The target is the UPF0102 protein EOI86_13195 from Alphaproteobacteria.

Target sequence: MSDTRKQAERRGRWAETFAFLYLVAKGYRPVARRLKTPVGELDLVMRRGEILAVVEVKARPSLDLAAEAISPRQWQRLMRAVEWLTAGRPALARLAIRFDAVLVSGVSIRHVKDAWRP

Starting minibinder sequence: MRFVERSDEDLRMLRELLREFFEEVRRARDAEAAYRAFAKLYRAVRRYARSSPSPLAYELLRDIKEGLEYLKEQVPSELYREFIRRVEELLEE

The predicted pose of the binder on its target:
């Protein structure tokens, strides 16, 4: 593993932690974090009111570099993963699912609600 | 890794600590200031966890400690020793 790859991994873990803390501060309740499912991994699953937010976290050199949108294929995998999660959990299954992105650069952060609609 | 659901009371208190933390981070201009804000948050959460233990509080302590290690790498080495020594003094109180 190259030093550049190791640095990217550390930045990604930092970004996920920072995003988690940020969403808790905004009033979201944690549901799942770094959850592996048979059909994909979920970075953060958070709840606020009647919304179940599926949050993908992106670490970027600056917040203005948003040209690399999460691919439709990746969003589709996240959708299958959250459907697996809710299938056995009636309390979650009744919530409205929203797909969000959180962009992190250092200590700058942007929460993009409704980043993808199926 | 999974979260265990916690009571609304615990989440409310931790949320207030985190709101204060994010106000400090928003004003921070460099990794040193951000590191200091994280250290203050760590102490506050640790104090809370001692009086009201919970899986969420312990997970936050782990995450904040990992964040401190990451931010430590972003501080120039000549400033590193002085700031870390001061933070460690705060963490031992």
């Amino acid at each position: 593993m190259s030093d550049t790859r190791k640095q990217a991994e550390r930045r990604g873990r930092w970004a996920e932690t920072f995003a988690f803390l940020y969403l808790v501060a905004k009033g979201y309740r944690p549901v799942a974090r770094r959850l592996k499912t048979p059909v994909g991994e979920l970075d953060l699953v958070m709840r606020r009111g009647e919304i179940l937010a599926v949050v993908e976290v992106k670490a970027r050199p600056s917040l203005d570099l948003a040209a690399e949108a999460i691919s439709p294929r990746q969003w589709q995998r996240l959708m299958r993963a959250v459907e697996w999660l809710t299938a056995g959990r009636p309390a979650l299954a009744r919530l409205a699912i929203r797909f969000d992105a959180v962009l992190v650069s250092g200590v700058s952060i942007r929460h993009v609600k409704d980043a993808w609609r199926p | 890794m999974r979260f265990v659901e916690r009571s609304d009371e615990d989440l409310r208190m931790l949320r207030e600590l985190l709101r204060e933390f994010f106000e400090e981070v928003r004003r921070a201009r460099d990794a040193e200031a951000a590191y200091r804000a994280f250290a203050k948050l760590y102490r506050a959460v640790r104090r809370y966890a001692r009086s009201s233990p919970s899986p969420l509080a312990y997970e936050l302590l782990r995450d904040i400690k990992e964040g401190l290690e990451y931010l430590k790498e972003q501080v120039p080495s000549e400033l590193y020793r002085e700031f870390i020594r001061r933070v460690e003094e705060l963490l031992e109180e």

All structures and binding effects described here are computed, not measured.

The first design carries Arg2Gln/Arg62Asp/Gly67Val. Binder Arg2 grazes target Arg33 and Leu35, binder Arg62 lies near the like-charged Arg33, and binder Gly67 skims target Trp14. If the binder takes on these edits, its engagement with the target is predicted to suffer. Gln2 pairs backbones with Arg33, Asp62 disengages, and Val67 presses against target Trp14 and Thr17. Valine may crowd a close approach of binder helix 3. The starting sequence remains the running best.

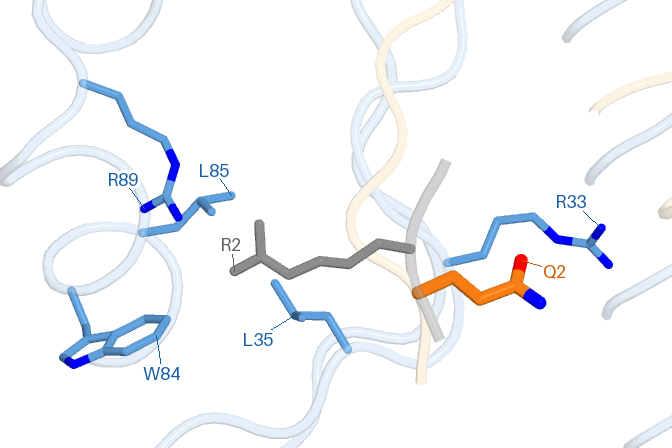
Arg2Gln near target Arg33 and Leu35, with the old side chain gray, the new one orange and target residues blue. Only one of the repeated predictions is pictured each time, with dashes for its possible hydrogen bonds; the text follows the consensus of the predictions, so the two can differ.

Phe22Ile/Asp63Gln/Tyr70Glu replaces a phenylalanine lying against target Phe18, Leu21, Tyr22 and Ala25, an aspartate salt-bridged to target Arg33, and a tyrosine against target Arg10, Arg11 and Trp14. Under these edits, predicted affinity falls sharply. The binder shifts: Ile22 keeps only Phe18 and Tyr22, Gln63 hydrogen-bonds to Arg33, and Glu70 meets target Arg13. Lost aromatic packing may contribute, although no edit is isolated.

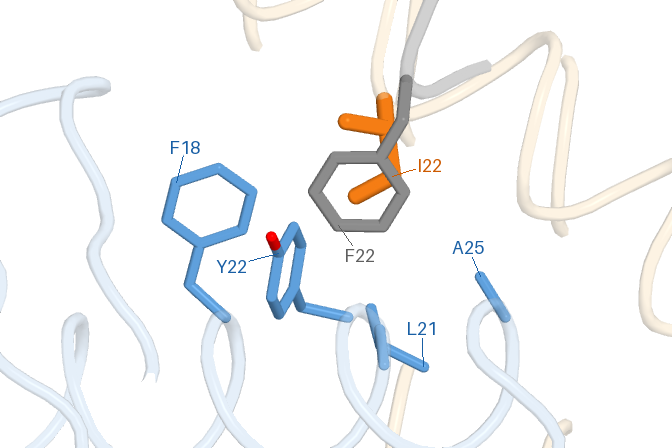
Phe22Ile with target Phe18, Leu21, Tyr22 and Ala25.

In Arg6Lys/Glu59Lys/Leu71Phe, the outgoing residues respectively brush target Arg29, form a salt bridge with target Arg33 and rest against target Trp14. Relative to the running best, modeled complex formation seems about the same, and the edits are dropped. Neither lysine holds a contact, while Phe71 meets target Val107. The Glu59 salt bridge appears dispensable.

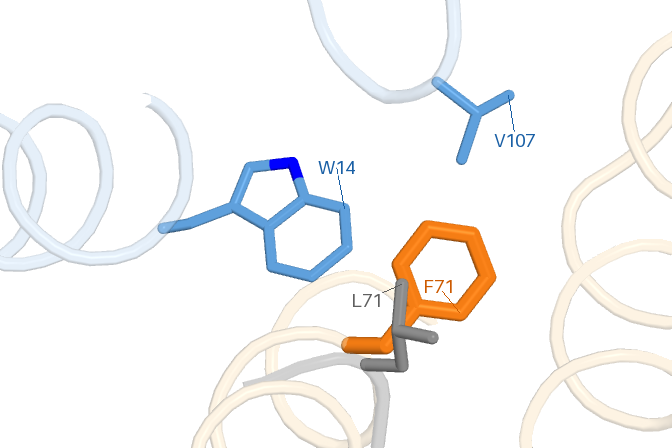
Leu71Phe with target Trp14 and Val107.

Leu56Phe alters a helix 3 residue that only grazes target Phe20. Predicted affinity after this edit is improved, and the design becomes the running best. The larger ring now rests against Phe20, probably burying more nonpolar surface, and binder Leu14 reaches target Leu21.

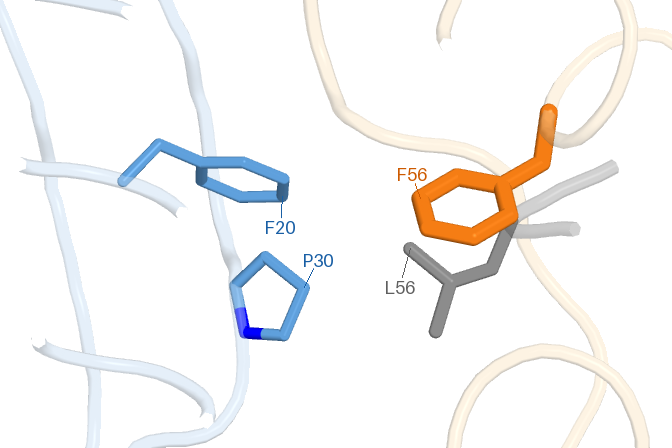
Leu56Phe with target Phe20 and Pro30.

What is modeled next is Arg6Ile/Leu11Phe/Phe56Leu. Binder Arg6 touches target Pro30 near the like-charged Arg29, binder Leu11 touches both, and binder Phe56 meets target Phe20. The combination is predicted to enhance binding and is carried forward. Ile6 makes a backbone hydrogen bond to Arg29, Leu56 retains Phe20, and Phe11 spreads from helix 1 over target Val24 and Gly27 through Pro30. Broader packing and relieved repulsion plausibly outweigh the reversal at position 56.

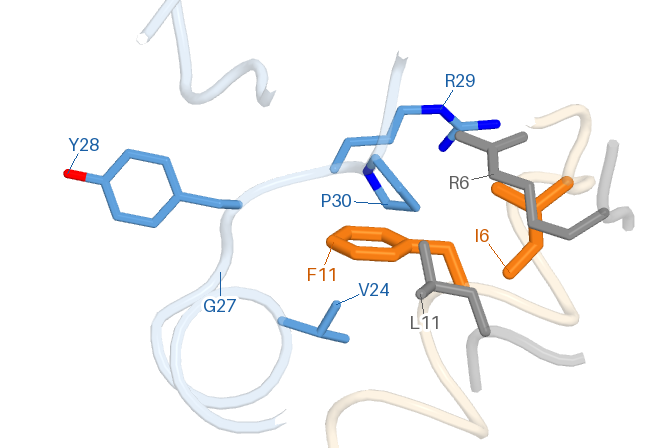
Leu11Phe and Arg6Ile with target Val24 and Gly27 through Pro30.

Ser7Asp changes a loop residue in marginal contact with target Arg29. If the binder takes on this edit, engagement is expected to be preserved, so serine stays. Asp7 remains just as peripheral, apparently too far away to exploit the opposite charge.

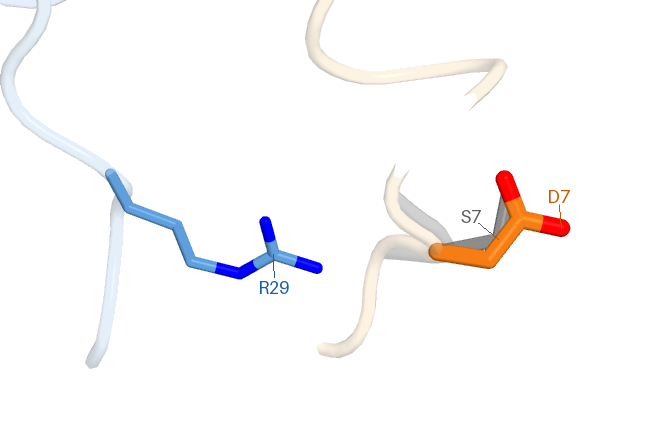
Ser7Asp with target Arg29.

Arg15Tyr/Phe22Pro/Tyr70Phe replaces an arginine against target Val24, Ala25 and Gly27, along with the rings covering the target's Phe18 and Trp14 patches. Under these edits, computed affinity moves downward. Tyr15 loses Val24, Pro22 keeps only target Tyr22 and Ala25, and Phe70 preserves the tyrosine's contacts. Proline lacks a backbone amide hydrogen and may distort helix 1.

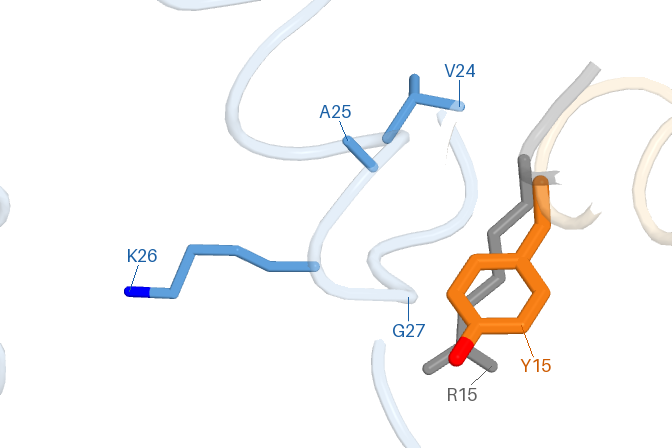
Arg15Tyr with target Val24 through Gly27.

Arg15Lys/Glu66Lys/Glu69Gln changes that same arginine, a glutamate salt-bridged to target Arg13 and another skimming target Arg10. Relative to the running best, the edits leave predicted complex formation essentially unaffected and are not kept. Lys15 touches only target Gly27, Lys66 sits near the like-charged Arg13, and Gln69 stays marginal. The contacts do not explain this tolerance.

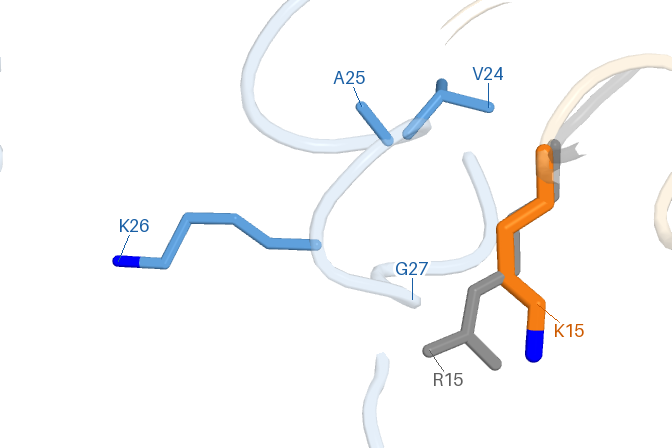
Arg15Lys with target Val24 through Gly27.

Val4Gly/Val25Ile/Asp63Ala spans three regions. Binder Val4 lies along target Pro30 through Arg33, pairing backbones with Val31; binder Val25 has no lasting contact; binder Asp63 touches target Thr17 and salt-bridges to Arg33. Computed affinity after these edits is improved, and all are carried forward. Gly4 lets go, Ile25 reaches target Phe18 and Val107, and Ala63 meets target Phe20. The binder's N-terminal loop rearranges, with Met1 replacing Arg2 as the backbone partner of Arg33. Added hydrophobic contact or the reseated loop could account for the gain.

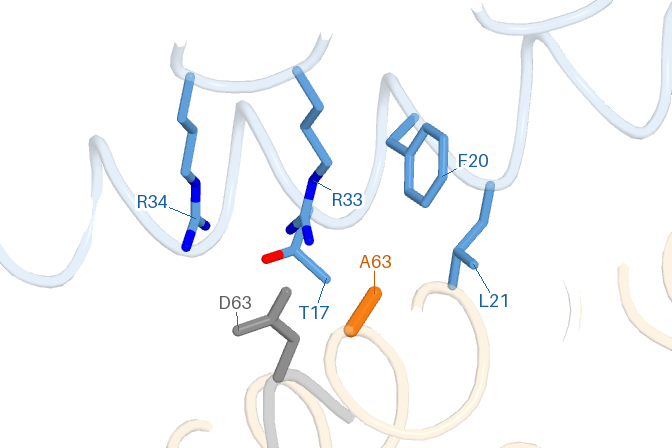
Asp63Ala with target Thr17, Phe20 and Arg33.

Modeled here is Arg2Val/Leu60Tyr/Ile64Trp. Binder Arg2 lies against target Leu35, Trp84 and Leu85, while binder Leu60 and Ile64 meet target Phe20 and Leu21, respectively. The combination is predicted to impair binding greatly. Val2 keeps only Leu35, Tyr60 moves to Leu21, Trp64 finds no stable partner, and binder Phe38 and Ala63 lose contacts. The larger rings probably fit poorly between helix 3 and the target.

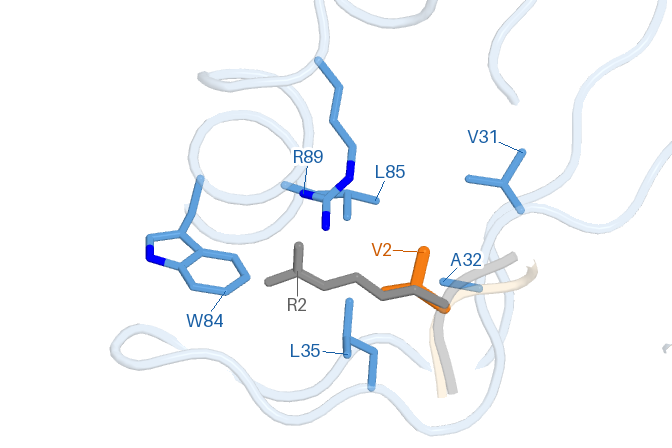
Arg2Val with target Leu35, Trp84 and Leu85.

Met1Gln/Arg2Val/Ser7Glu alters the backbone partner of target Arg33, the same arginine and the serine near target Arg29. With these edits, modeled engagement will likely be preserved, and the running best stands. Gln1 keeps the backbone bond, which needs no particular side chain, Val2 touches target Leu35, and Glu7 stays peripheral. This points to positions 60 and 64 as likelier sources of the preceding loss.

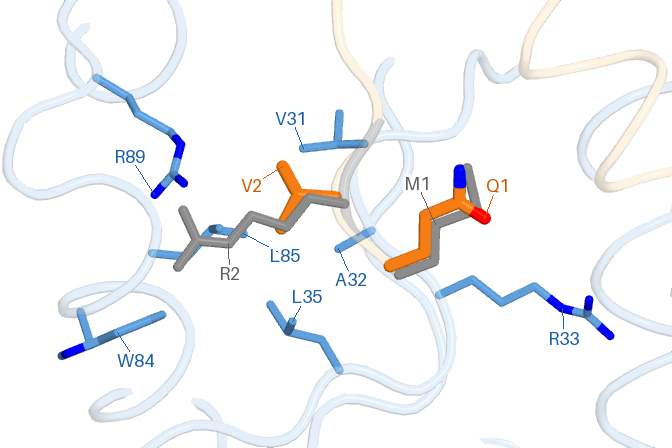
Arg2Val and Met1Gln with target Arg33, Leu35 and Trp84.

Glu59Ala removes a side chain that touches target Phe20 and salt-bridges to target Arg33. Under this edit, predicted affinity hardly moves, and glutamate stays. Ala59 only brushes both partners, suggesting that these interactions add little, perhaps because water competes for the charges.

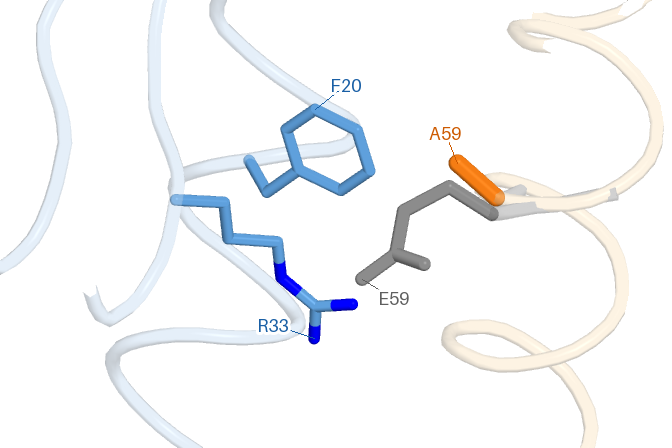
Glu59Ala with target Phe20 and Arg33.

Arg2Leu changes only the residue against target Leu35, Trp84 and Leu85. Relative to the running best, computed complex formation seems unaffected, and arginine stays. Leu2 retains both target leucines, so nonpolar contact apparently suffices here.

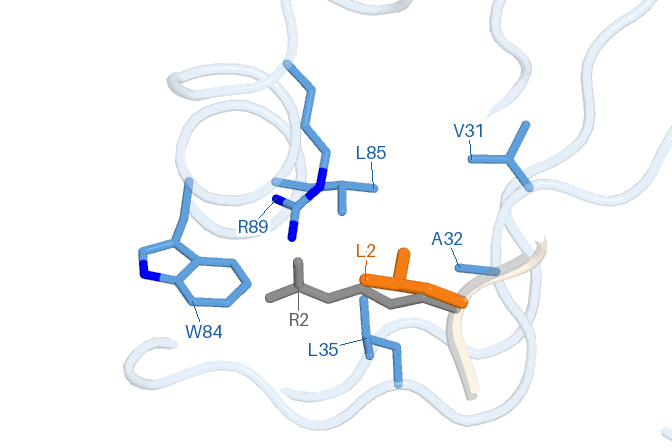
Arg2Leu with target Leu35, Trp84 and Leu85.

Arg19Phe/Glu66Arg/Gly67Tyr replaces an arginine against target Ala25, a glutamate now bonded to target Thr17, Arg33 and Arg34, and the glycine skimming target Trp14 and Thr17. Predicted affinity after these edits is greatly reduced. Phe19 scarcely reaches Ala25, Arg66 sits near the like-charged target Arg13, and Tyr67 meets Trp14, while binder Ile25 and Phe38 lose hydrophobic contacts. Bulk at position 67 may wedge the surfaces apart. Charge reversal could contribute, although Lys66 is tolerated in an earlier background.

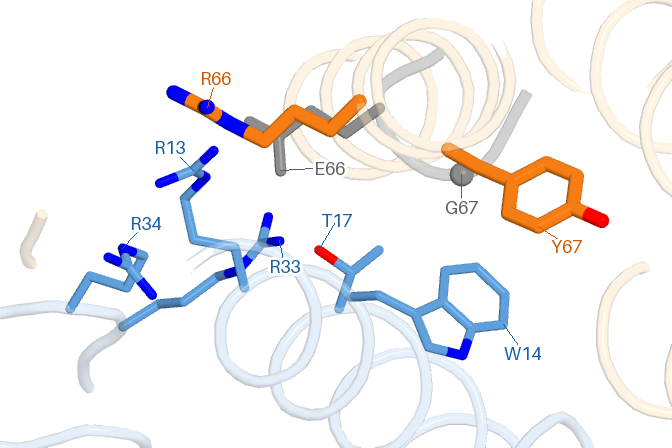
Glu66Arg and Gly67Tyr with target Arg13, Trp14, Thr17, Arg33 and Arg34.

Modeled in this case is Ile6Met/Phe22Trp/Glu59Asp, at sites contacting the target's Arg29 and Pro30, its Phe18 patch, and its Phe20 and Arg33, respectively. Predicted binding is severely impaired. Met6 keeps the backbone bond and Asp59 the salt bridge, but both lose packing, and Trp22 gives up target Leu21 and Ala25. Binder Arg19 and Phe21 also lose contacts, suggesting that the bulky indole displaces helix 1.

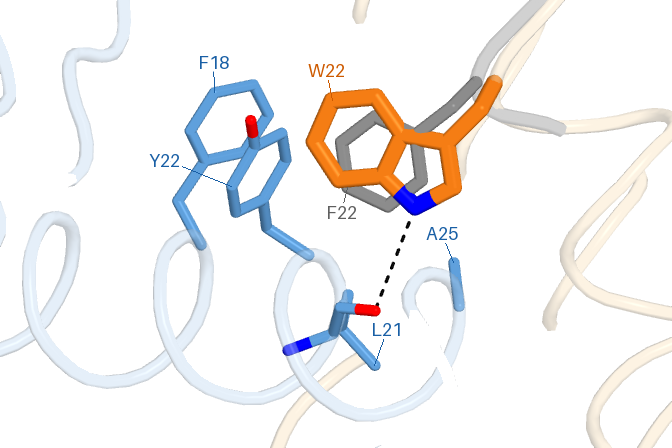
Phe22Trp with target Phe18, Leu21, Tyr22 and Ala25.

Ile6Val/Phe22Leu/Tyr70Phe trims residues that contact target Pro30 and the target's Phe18 and Trp14 patches. If the binder takes on these edits, engagement is predicted to be preserved, and they are not adopted. Val6 keeps its backbone bond, Leu22 touches target Tyr22 and Ala25, and Phe70 retains target Arg10 and Trp14. Binder Phe21 picks up target Leu21, perhaps compensating, so position 22 need not be aromatic.

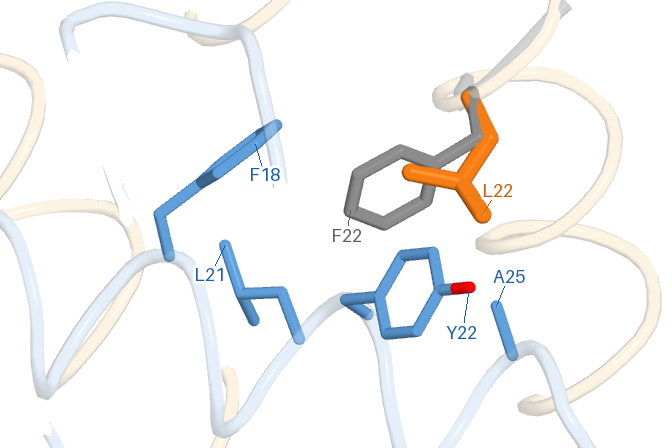
Phe22Leu with target Phe18, Leu21, Tyr22 and Ala25.

Phe22Tyr/Ile64Tyr/Gly67Phe changes residues that respectively cover the target's Phe18 patch, touch its Leu21 and skim its Trp14. Under these edits, computed affinity drops steeply. Tyr22 retains only target Ala25, Tyr64 disengages, and Phe67 meets Trp14. Binder Ile25 and Phe38 again lose contacts, consistent with added bulk prying the interface open, although the individual effects are unresolved.

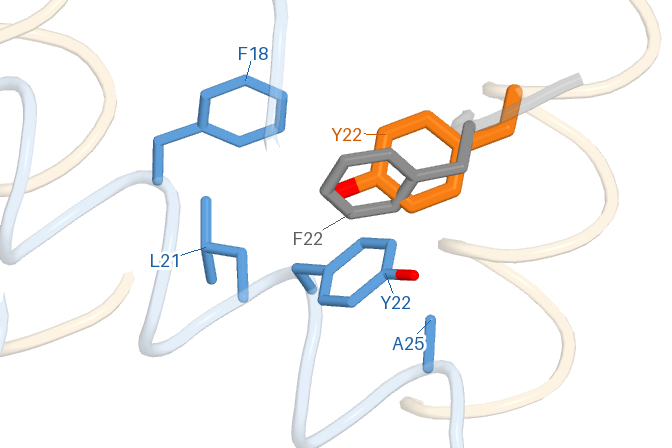
Phe22Tyr with target Phe18, Leu21, Tyr22 and Ala25.

The best design overall carries Val4Gly/Arg6Ile/Leu11Phe/Val25Ile/Asp63Ala and is predicted to bind far better than the start.

Final sequence: MRFGEISDEDFRMLRELLREFFEEIRRARDAEAAYRAFAKLYRAVRRYARSSPSPLAYELLRAIKEGLEYLKEQVPSELYREFIRRVEELLEE

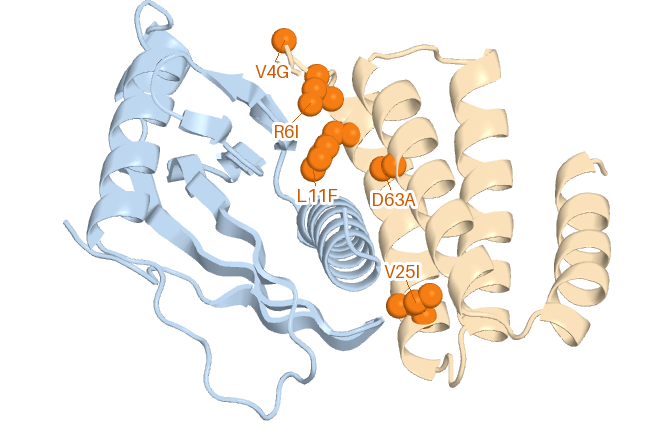
The final complex, with the target pale blue, the binder pale orange and side chains differing from the start as orange spheres.

The predictions favor a binder that covers the target's helical surface from Trp14 to Ala25 with closely fitted hydrophobic side chains. In the models, binder Leu18, Phe21, Phe22 and Ile25 supply these from helix 1, Phe38 from helix 2, and Leu60, Ala63, Ile64, Leu71 and an aromatic residue 70 from helix 3. Beside target Arg29, the favored combination is an aromatic residue 11 with an uncharged residue 6. The binder's N-terminal loop attaches partly through backbone hydrogen bonds and tolerates varied side chains. Acidic binder residues 8, 66 and 73 pair with target arginines, but salt bridges from positions 59 and 63 appear dispensable.

Although the evidence comes from combined edits, the predictions also favor keeping glycine at binder position 67 and phenylalanine or leucine at 22, and avoiding large rings at 60 and 64.